# Design review: a minibinder against a bacterial NYN domain-containing protein

Target sequence: MGPGPLPVVQPIQFQKAMVFIDGTNLFHRLDAAKLNLNQNLSQLLTAFLGRRQIVRIYLYTIEEHLNKAKTFHGNHITEGIRVVFGEGIPTKDGNIKEKGVDALLVADLIYHAAVKNYDYALVVSTDTDFVKALRRVEDFGCRTGVLAVCSDVPDRLREACDEPKSCSKHQMLQWAVRRT

Starting binder: MSDRAWRRFFRALRRYYRELRFDFRYEVYIDGKGNLYLEDYREGRRYKLDEDNLELMAEALEAAIRRRRQ

The predicted pose of the binder on its target:
Amino acid sequence: MGPGPLPVVQPIQFQKAMVFIDGTNLFHRLDAAKLNLNQNLSQLLTAFLGRRQIVRIYLYTIEEHLNKAKTFHGNHITEGIRVVFGEGIPTKDGNIKEKGVDALLVADLIYHAAVKNYDYALVVSTDTDFVKALRRVEDFGCRTGVLAVCSDVPDRLREACDEPKSCSKHQMLQWAVRRT
Amino acid sequence: MSDRAWRRFFRALRRYYRELRFDFRYEVYIDGKGNLYLEDYREGRRYKLDEDNLELMAEALEAAIRRRRQ
Repeated sequence: MGPGPLPVVQPIQFQKAMVFIDGTNLFHRLDAAKLNLNQNLSQLLTAFLGRRQIVRIYLYTIEEHLNKAKTFHGNHITEGIRVVFGEGIPTKDGNIKEKGVDALLVADLIYHAAVKNYDYALVVSTDTDFVKALRRVEDFGCRTGVLAVCSDVPDRLREACDEPKSCSKHQMLQWAVRRT
Repeated sequence: MSDRAWRRFFRALRRYYRELRFDFRYEVYIDGKGNLYLEDYREGRRYKLDEDNLELMAEALEAAIRRRRQ
């Protein structure tokens, strides 16, 4: 027996959305663009999620970025921001390599899809490592978006989600200010 | 005191994620002013993370891990 008809996509105002933010990718994109987003994260997310009900915002980062994480938050809403910290490993060139941070994001993304805690997942990243996870989320019947900040959505991510969105440097000035 | 307390807290938190992530009892929450809390969903409480309570919060995470293994 084959499966029944594909489910009808709900109107967006009835969709529960979870946001999964790849913090290091986002911080890197904003740093490269010389922009401060500060306390406007909630407004940015609402611009791309519309009337969906944001039930949770997760920020995945490393302990060394704690102060940066404290500046990126939603403020007008009860959903707040939950931060998941992975391990940072110093490199010889003075940078910090993430250890296991993407895995924490992927595990949460798939878990919440499987237990039906969301209808729509927004992944904020340009990292193509999330392609396979996005396809698994679709297997659970959930919808997906990717938001690329200060970048185009890479082709592989564009092909792996329902709603690829990019926010150019110019568009980001609606929520961000230039650094001096 | 403060640097060691933060290191202990983050070490306990990483262990908690490895052992108990999907219990979702403890999460780190940032409010609209940038304050950090350890949120305890079982007790319905949030504990602001500062130098006064980091070791106590690390102990709570460690105790949860020990209790799971018993």

All structures and binding effects described here came from computation rather than measurement.

## The first helix, its loop and the strand pairing

In round 1, with R14F+F24L introduced, the predicted verdict for binding was severe impairment. Binder R14, in the first helix, had formed a salt bridge with target E63, whereas phenylalanine only rested against target G86 and E87. In the following loop, binder F24 had lain against target Y111 and H112, and leucine found no lasting contact. Either loss could have been responsible, and the starting binder remained the parent sequence.

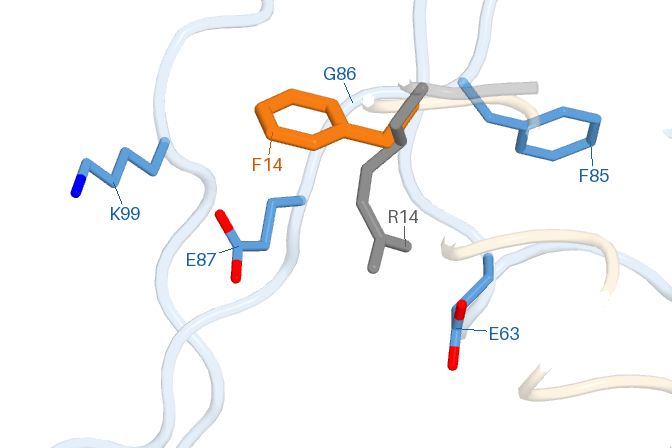
R14F near target E63, G86 and E87, with the old side chain gray, the new one orange and target residues blue. These views use one predicted model apiece and draw its polar contacts as dashes; the text counts only contacts that most of the models share.

Round 2 modified the binder through Y29I+I30L, and its predicted affinity rose. Both positions lay in the first strand, which paired with a target strand. I29 covered target G80 and R82 as tyrosine had. L30 kept the backbone hydrogen bonding to target I81 and the packing against A69 and V83, and also reached K70. Leucine may have fitted the target helix better, although neither replacement was tested alone. Both entered the parent sequence.

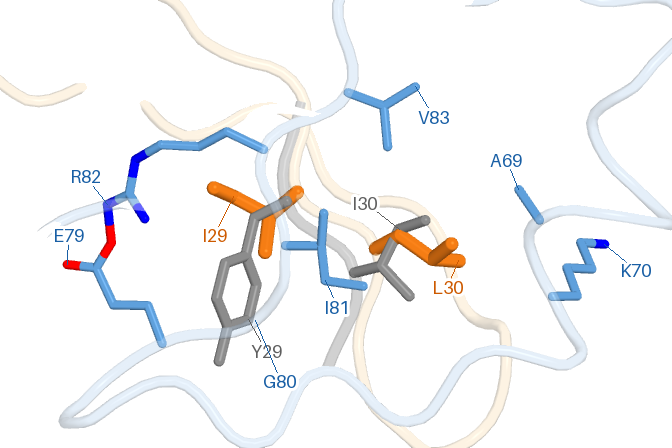
Y29I+I30L beside target A69, K70 and G80 through V83.

With Y17R+F24H in round 3, the target was expected to be held more weakly. Arginine at helix position 17 gave up tyrosine's hydrogen bond to the target V83 backbone and its contact with F85. It formed a salt bridge with target D108, while binder R21 lost its own, suggesting competition for that carboxylate. H24 did not maintain the contacts with target Y111 and H112. The pair was dropped.

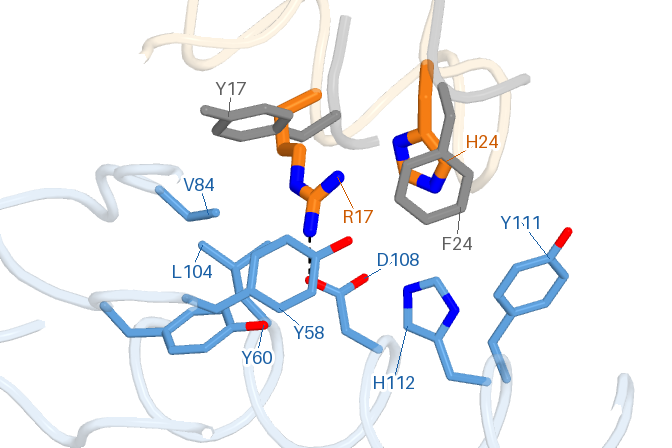
Y17R+F24H near target V84, D108, Y111 and H112.

The computed effect of F10M+F22L in round 4 was essentially null. Methionine at helix position 10 lay against target E63 and F85, just as phenylalanine had. In the loop, L22 retained target Y111 but lost A107. Smaller hydrophobic side chains seemed adequate at both sites, and the parent sequence was unchanged.

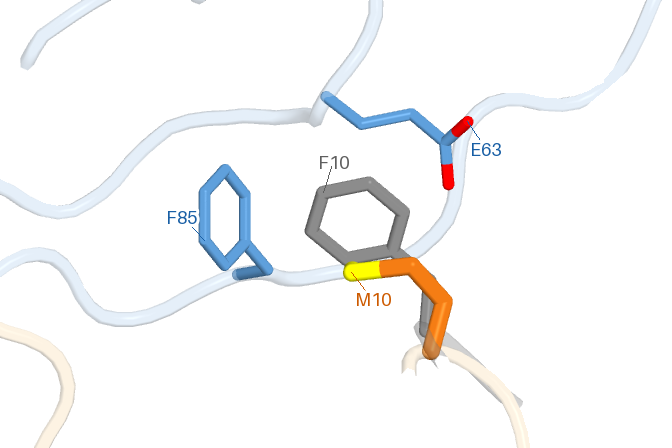
F10M beside target E63 and F85.

In round 5, F24I+V28T was predicted to weaken binding greatly. I24 failed to engage target Y111 and H112, as leucine and histidine had before it. In the strand, T28 preserved the backbone pairing with target V83 and added a hydrogen bond there, but lost valine's packing against F85. The recurring pattern suggested that position 24 needed phenylalanine's large nonpolar ring, though every test included another replacement. Neither change was kept.

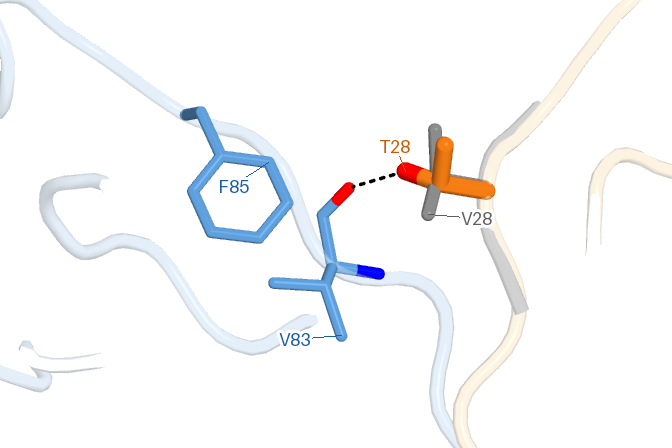
V28T beside target V83 and F85.

## The loop at target D108 and the helix along target F85

When F22Y was made in round 6, the binder was predicted to bind better. Tyrosine preserved the ring's packing against target A107 and Y111 and extended it to D108. It also hydrogen-bonded to the D108 side chain and to the backbone of A107 and D108. Since leucine had seemed tolerable here, the gain probably came from placing a hydroxyl among available polar partners. F22Y joined the parent sequence.

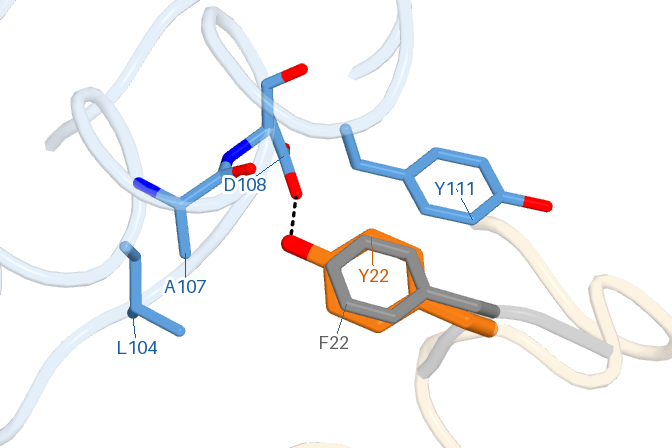
F22Y against target A107, D108 and Y111.

For L13W+K33R in round 7, the modelled verdict was impairment. In the first helix, W13 kept leucine's contact with target F85 and added a hydrogen bond to its backbone. Loop residue 33 only grazed target H73, whether as lysine or arginine. These contacts did not explain the decline, and the pair was set aside.

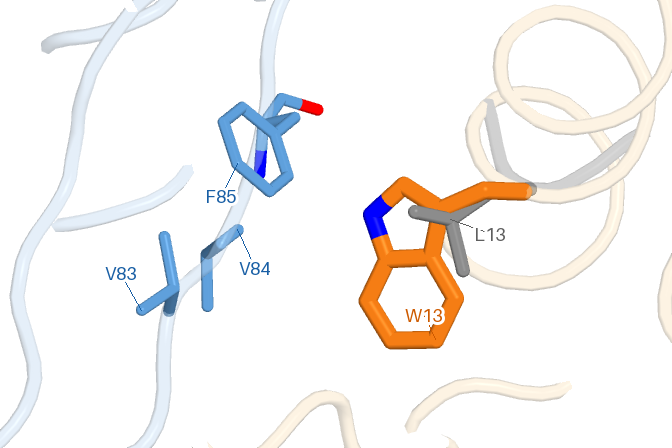
L13W beside target V84 and F85.

Round 8 altered the first helix through A5E+Y17Q, and computed affinity increased. Position 5 had no persistent target contact before or after. Binder Y17 had by then been resting on target V84, F85 and L104; glutamine kept V84 and hydrogen-bonded to the F85 backbone. Binder R21 also gained packing against target D108. A neutral amide may have suited the strand edge without competing for D108 as arginine apparently had, but a contribution from A5E could not be excluded. Both were carried forward.

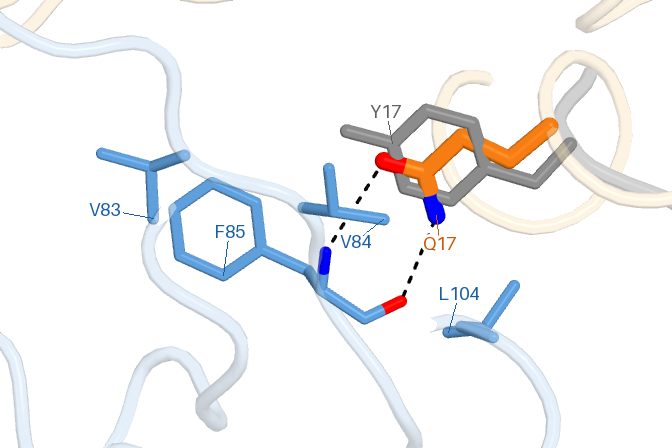
Y17Q near target V83, V84, F85 and L104.

With R21P in round 9, the target was predicted to be held far more weakly. Proline removed the binder loop's salt bridge and packing with target D108. Neighboring binder Y22 also lost its hydrogen bonds to the target backbone and its contact with A107. Proline's constrained backbone may therefore have displaced the loop, compounding the loss of charge. R21 was retained.

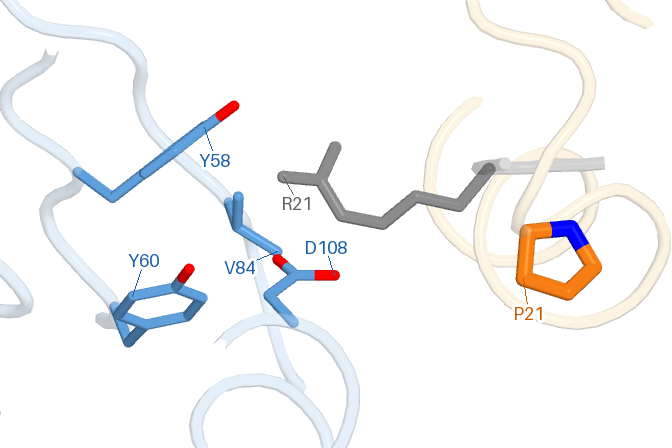
R21P near target V84 and D108.

## The patches at target E63 and R82, and the periphery

The computed effect of F10Y+E27W in round 10 was strongly unfavorable. Y10 made the same contacts with target E63 and F85 as phenylalanine. In the strand, binder E27 had hydrogen-bonded to target Y58 and formed a salt bridge with R82, whereas tryptophan merely lay against both. Binder Y22 and L30 also lost some packing. Removal of the carboxylate was the likelier cause, although it was not isolated, and the pair was discarded.

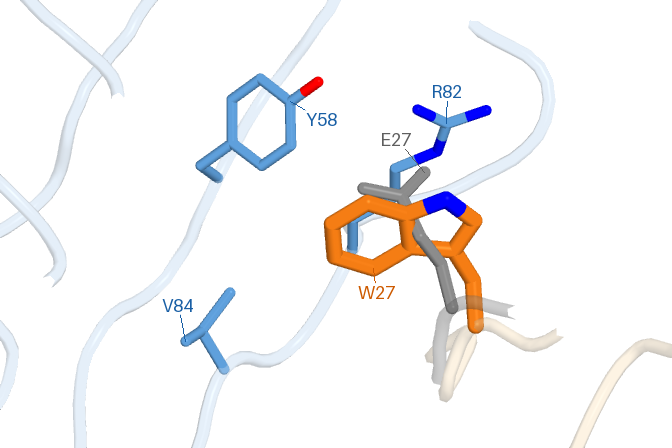
E27W beside target Y58 and R82.

In round 11, R7K+F10M was predicted to leave binding about the same. Neither arginine nor lysine at helix position 7 engaged the target consistently, and M10 again covered target E63 and F85. Binder W6 picked up a contact with target L66, without evident benefit. The parent sequence stood.

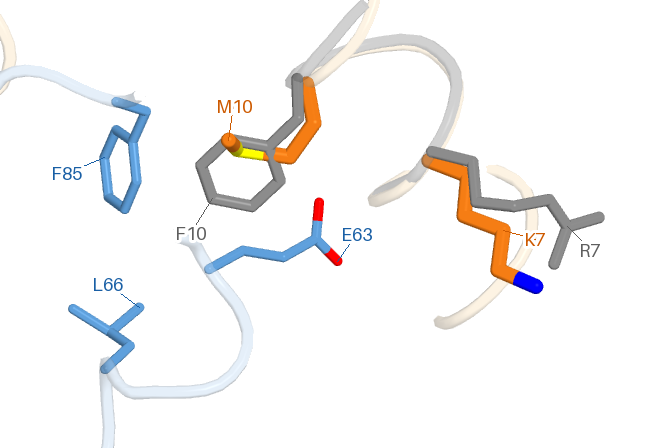
R7K+F10M with target E63, L66 and F85.

When F10M+A63E was made in round 12, the binder was expected to bind about equally well. Binder position 63, in the second helix, stayed out of the interface as either residue, so the new charge had no target partner. M10 preserved phenylalanine's contacts, while binder W6 touched target L66 and hydrogen-bonded to target E63. Neither replacement was adopted.

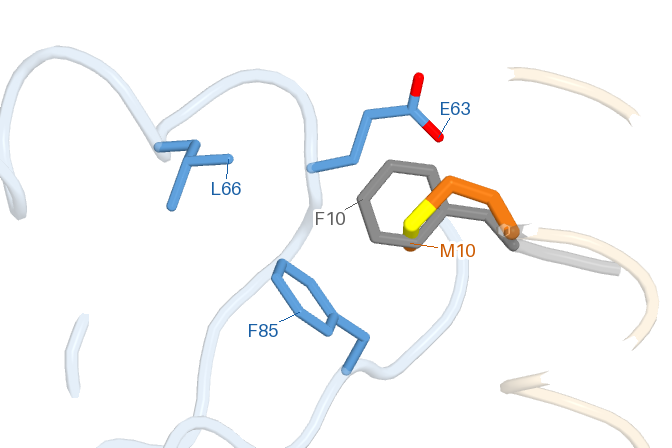
F10M near target E63, L66 and F85.

For F10M alone in round 13, the predicted verdict was no appreciable change. Packing against target E63 and F85 persisted. Binder W6 gained a hydrogen bond to target E63, and binder G32 lost its backbone hydrogen bond to target H73. This isolated replacement indicated that position 10 did not require an aromatic ring, but F10 stayed.

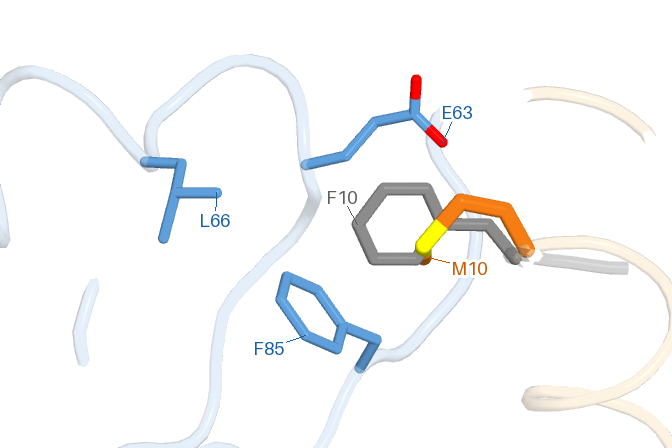
F10M with target E63, L66 and F85 around it.

Round 14 changed the binder through R25Q, and modelled affinity held steady. Although it adjoined binder F24, this loop position made no stable target contact with either side chain, which probably explained why its charge was dispensable. The replacement was not carried forward.

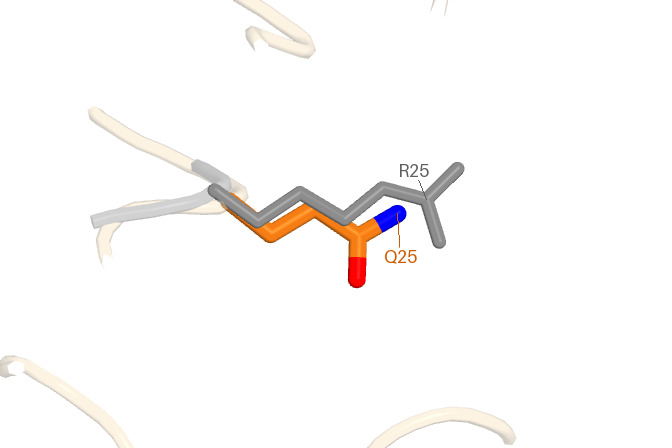
R25Q, with no target residue close enough to be drawn.

With F10M+Y26F in round 15, the target was predicted to be held about as tightly. M10 reproduced the usual packing against target E63 and F85. Strand position 26 had no sustained target contact with or without its hydroxyl. Added contacts from binder W6 to target L66 and binder R21 to target V84 brought no clear gain, and the parent sequence remained.

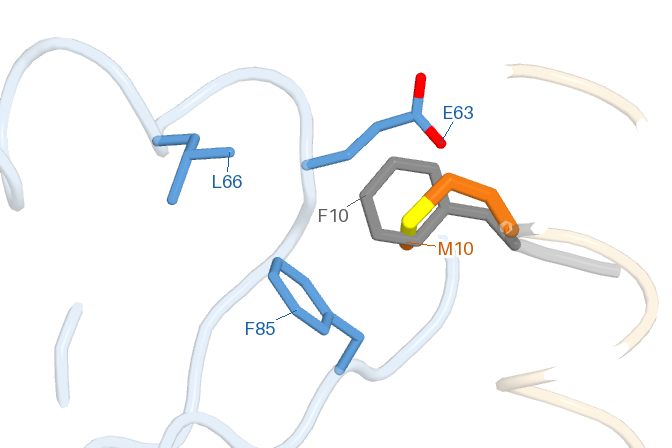
F10M shown against target E63, L66 and F85.

The computed effect of L13V in round 16 was negligible. Leucine in the first helix had packed against target F85, which the shorter valine scarcely reached. That contact therefore seemed to contribute little, and L13 was left in place.

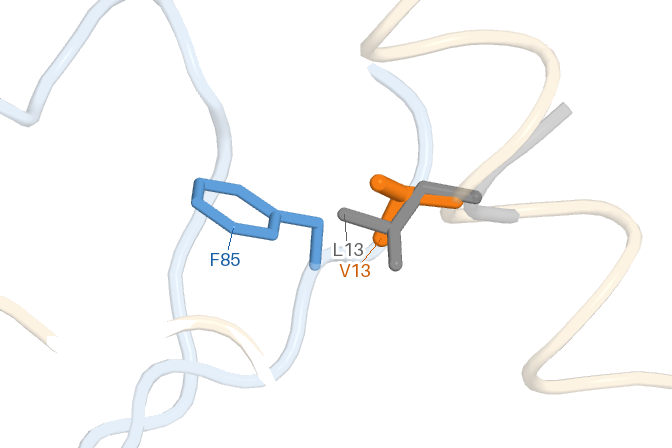
L13V beside target F85.

## The interface as a whole

The best design was the parent sequence established in round 8, carrying A5E+Y17Q+F22Y+Y29I+I30L. It was predicted to bind far better than the starting binder, with a confidently modelled interface.

Final binder: MSDREWRRFFRALRRYQRELRYDFRYEVILDGKGNLYLEDYREGRRYKLDEDNLELMAEALEAAIRRRRQ

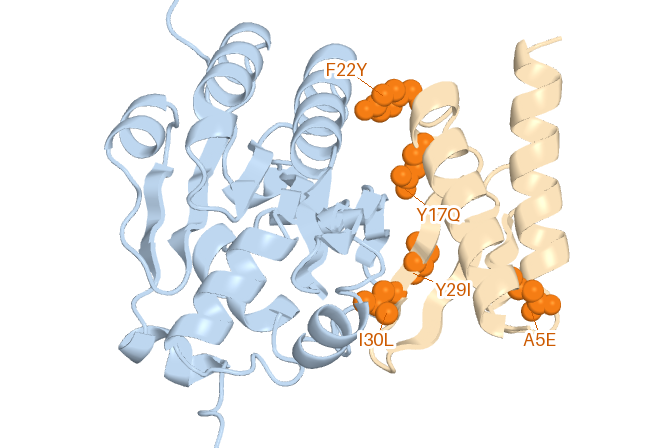
The final complex, with the target pale blue, the binder pale orange and side chains that differ from the start as orange spheres.

The predictions favored a binder strand paired with target I81 and V83, carrying hydrophobic side chains: V28 against target F85, I29 over G80 and R82, and L30 against A69 and K70. Beside these, they favored an acidic residue at binder position 27, facing target Y58 and R82.

In the binder loop, the preferred arrangement was R21 paired with target D108, Y22 offering both a ring and a hydroxyl around target A107, D108 and Y111, and F24 against target Y111 and H112. Along the first helix, it was R14 opposite target E63, neutral polar Q17 at the target F85 backbone, and phenylalanine or methionine at position 10. Binder positions 7, 25, 26 and 63 tolerated the replacements tried, as did position 13 with valine.

The clearest thing to avoid was proline at binder position 21. On the evidence of paired replacements, the predictions also argued against replacing F24 or trading the salt bridges of R14 and E27 for aromatic bulk, and more tentatively against R17, T28 and L13W+K33R.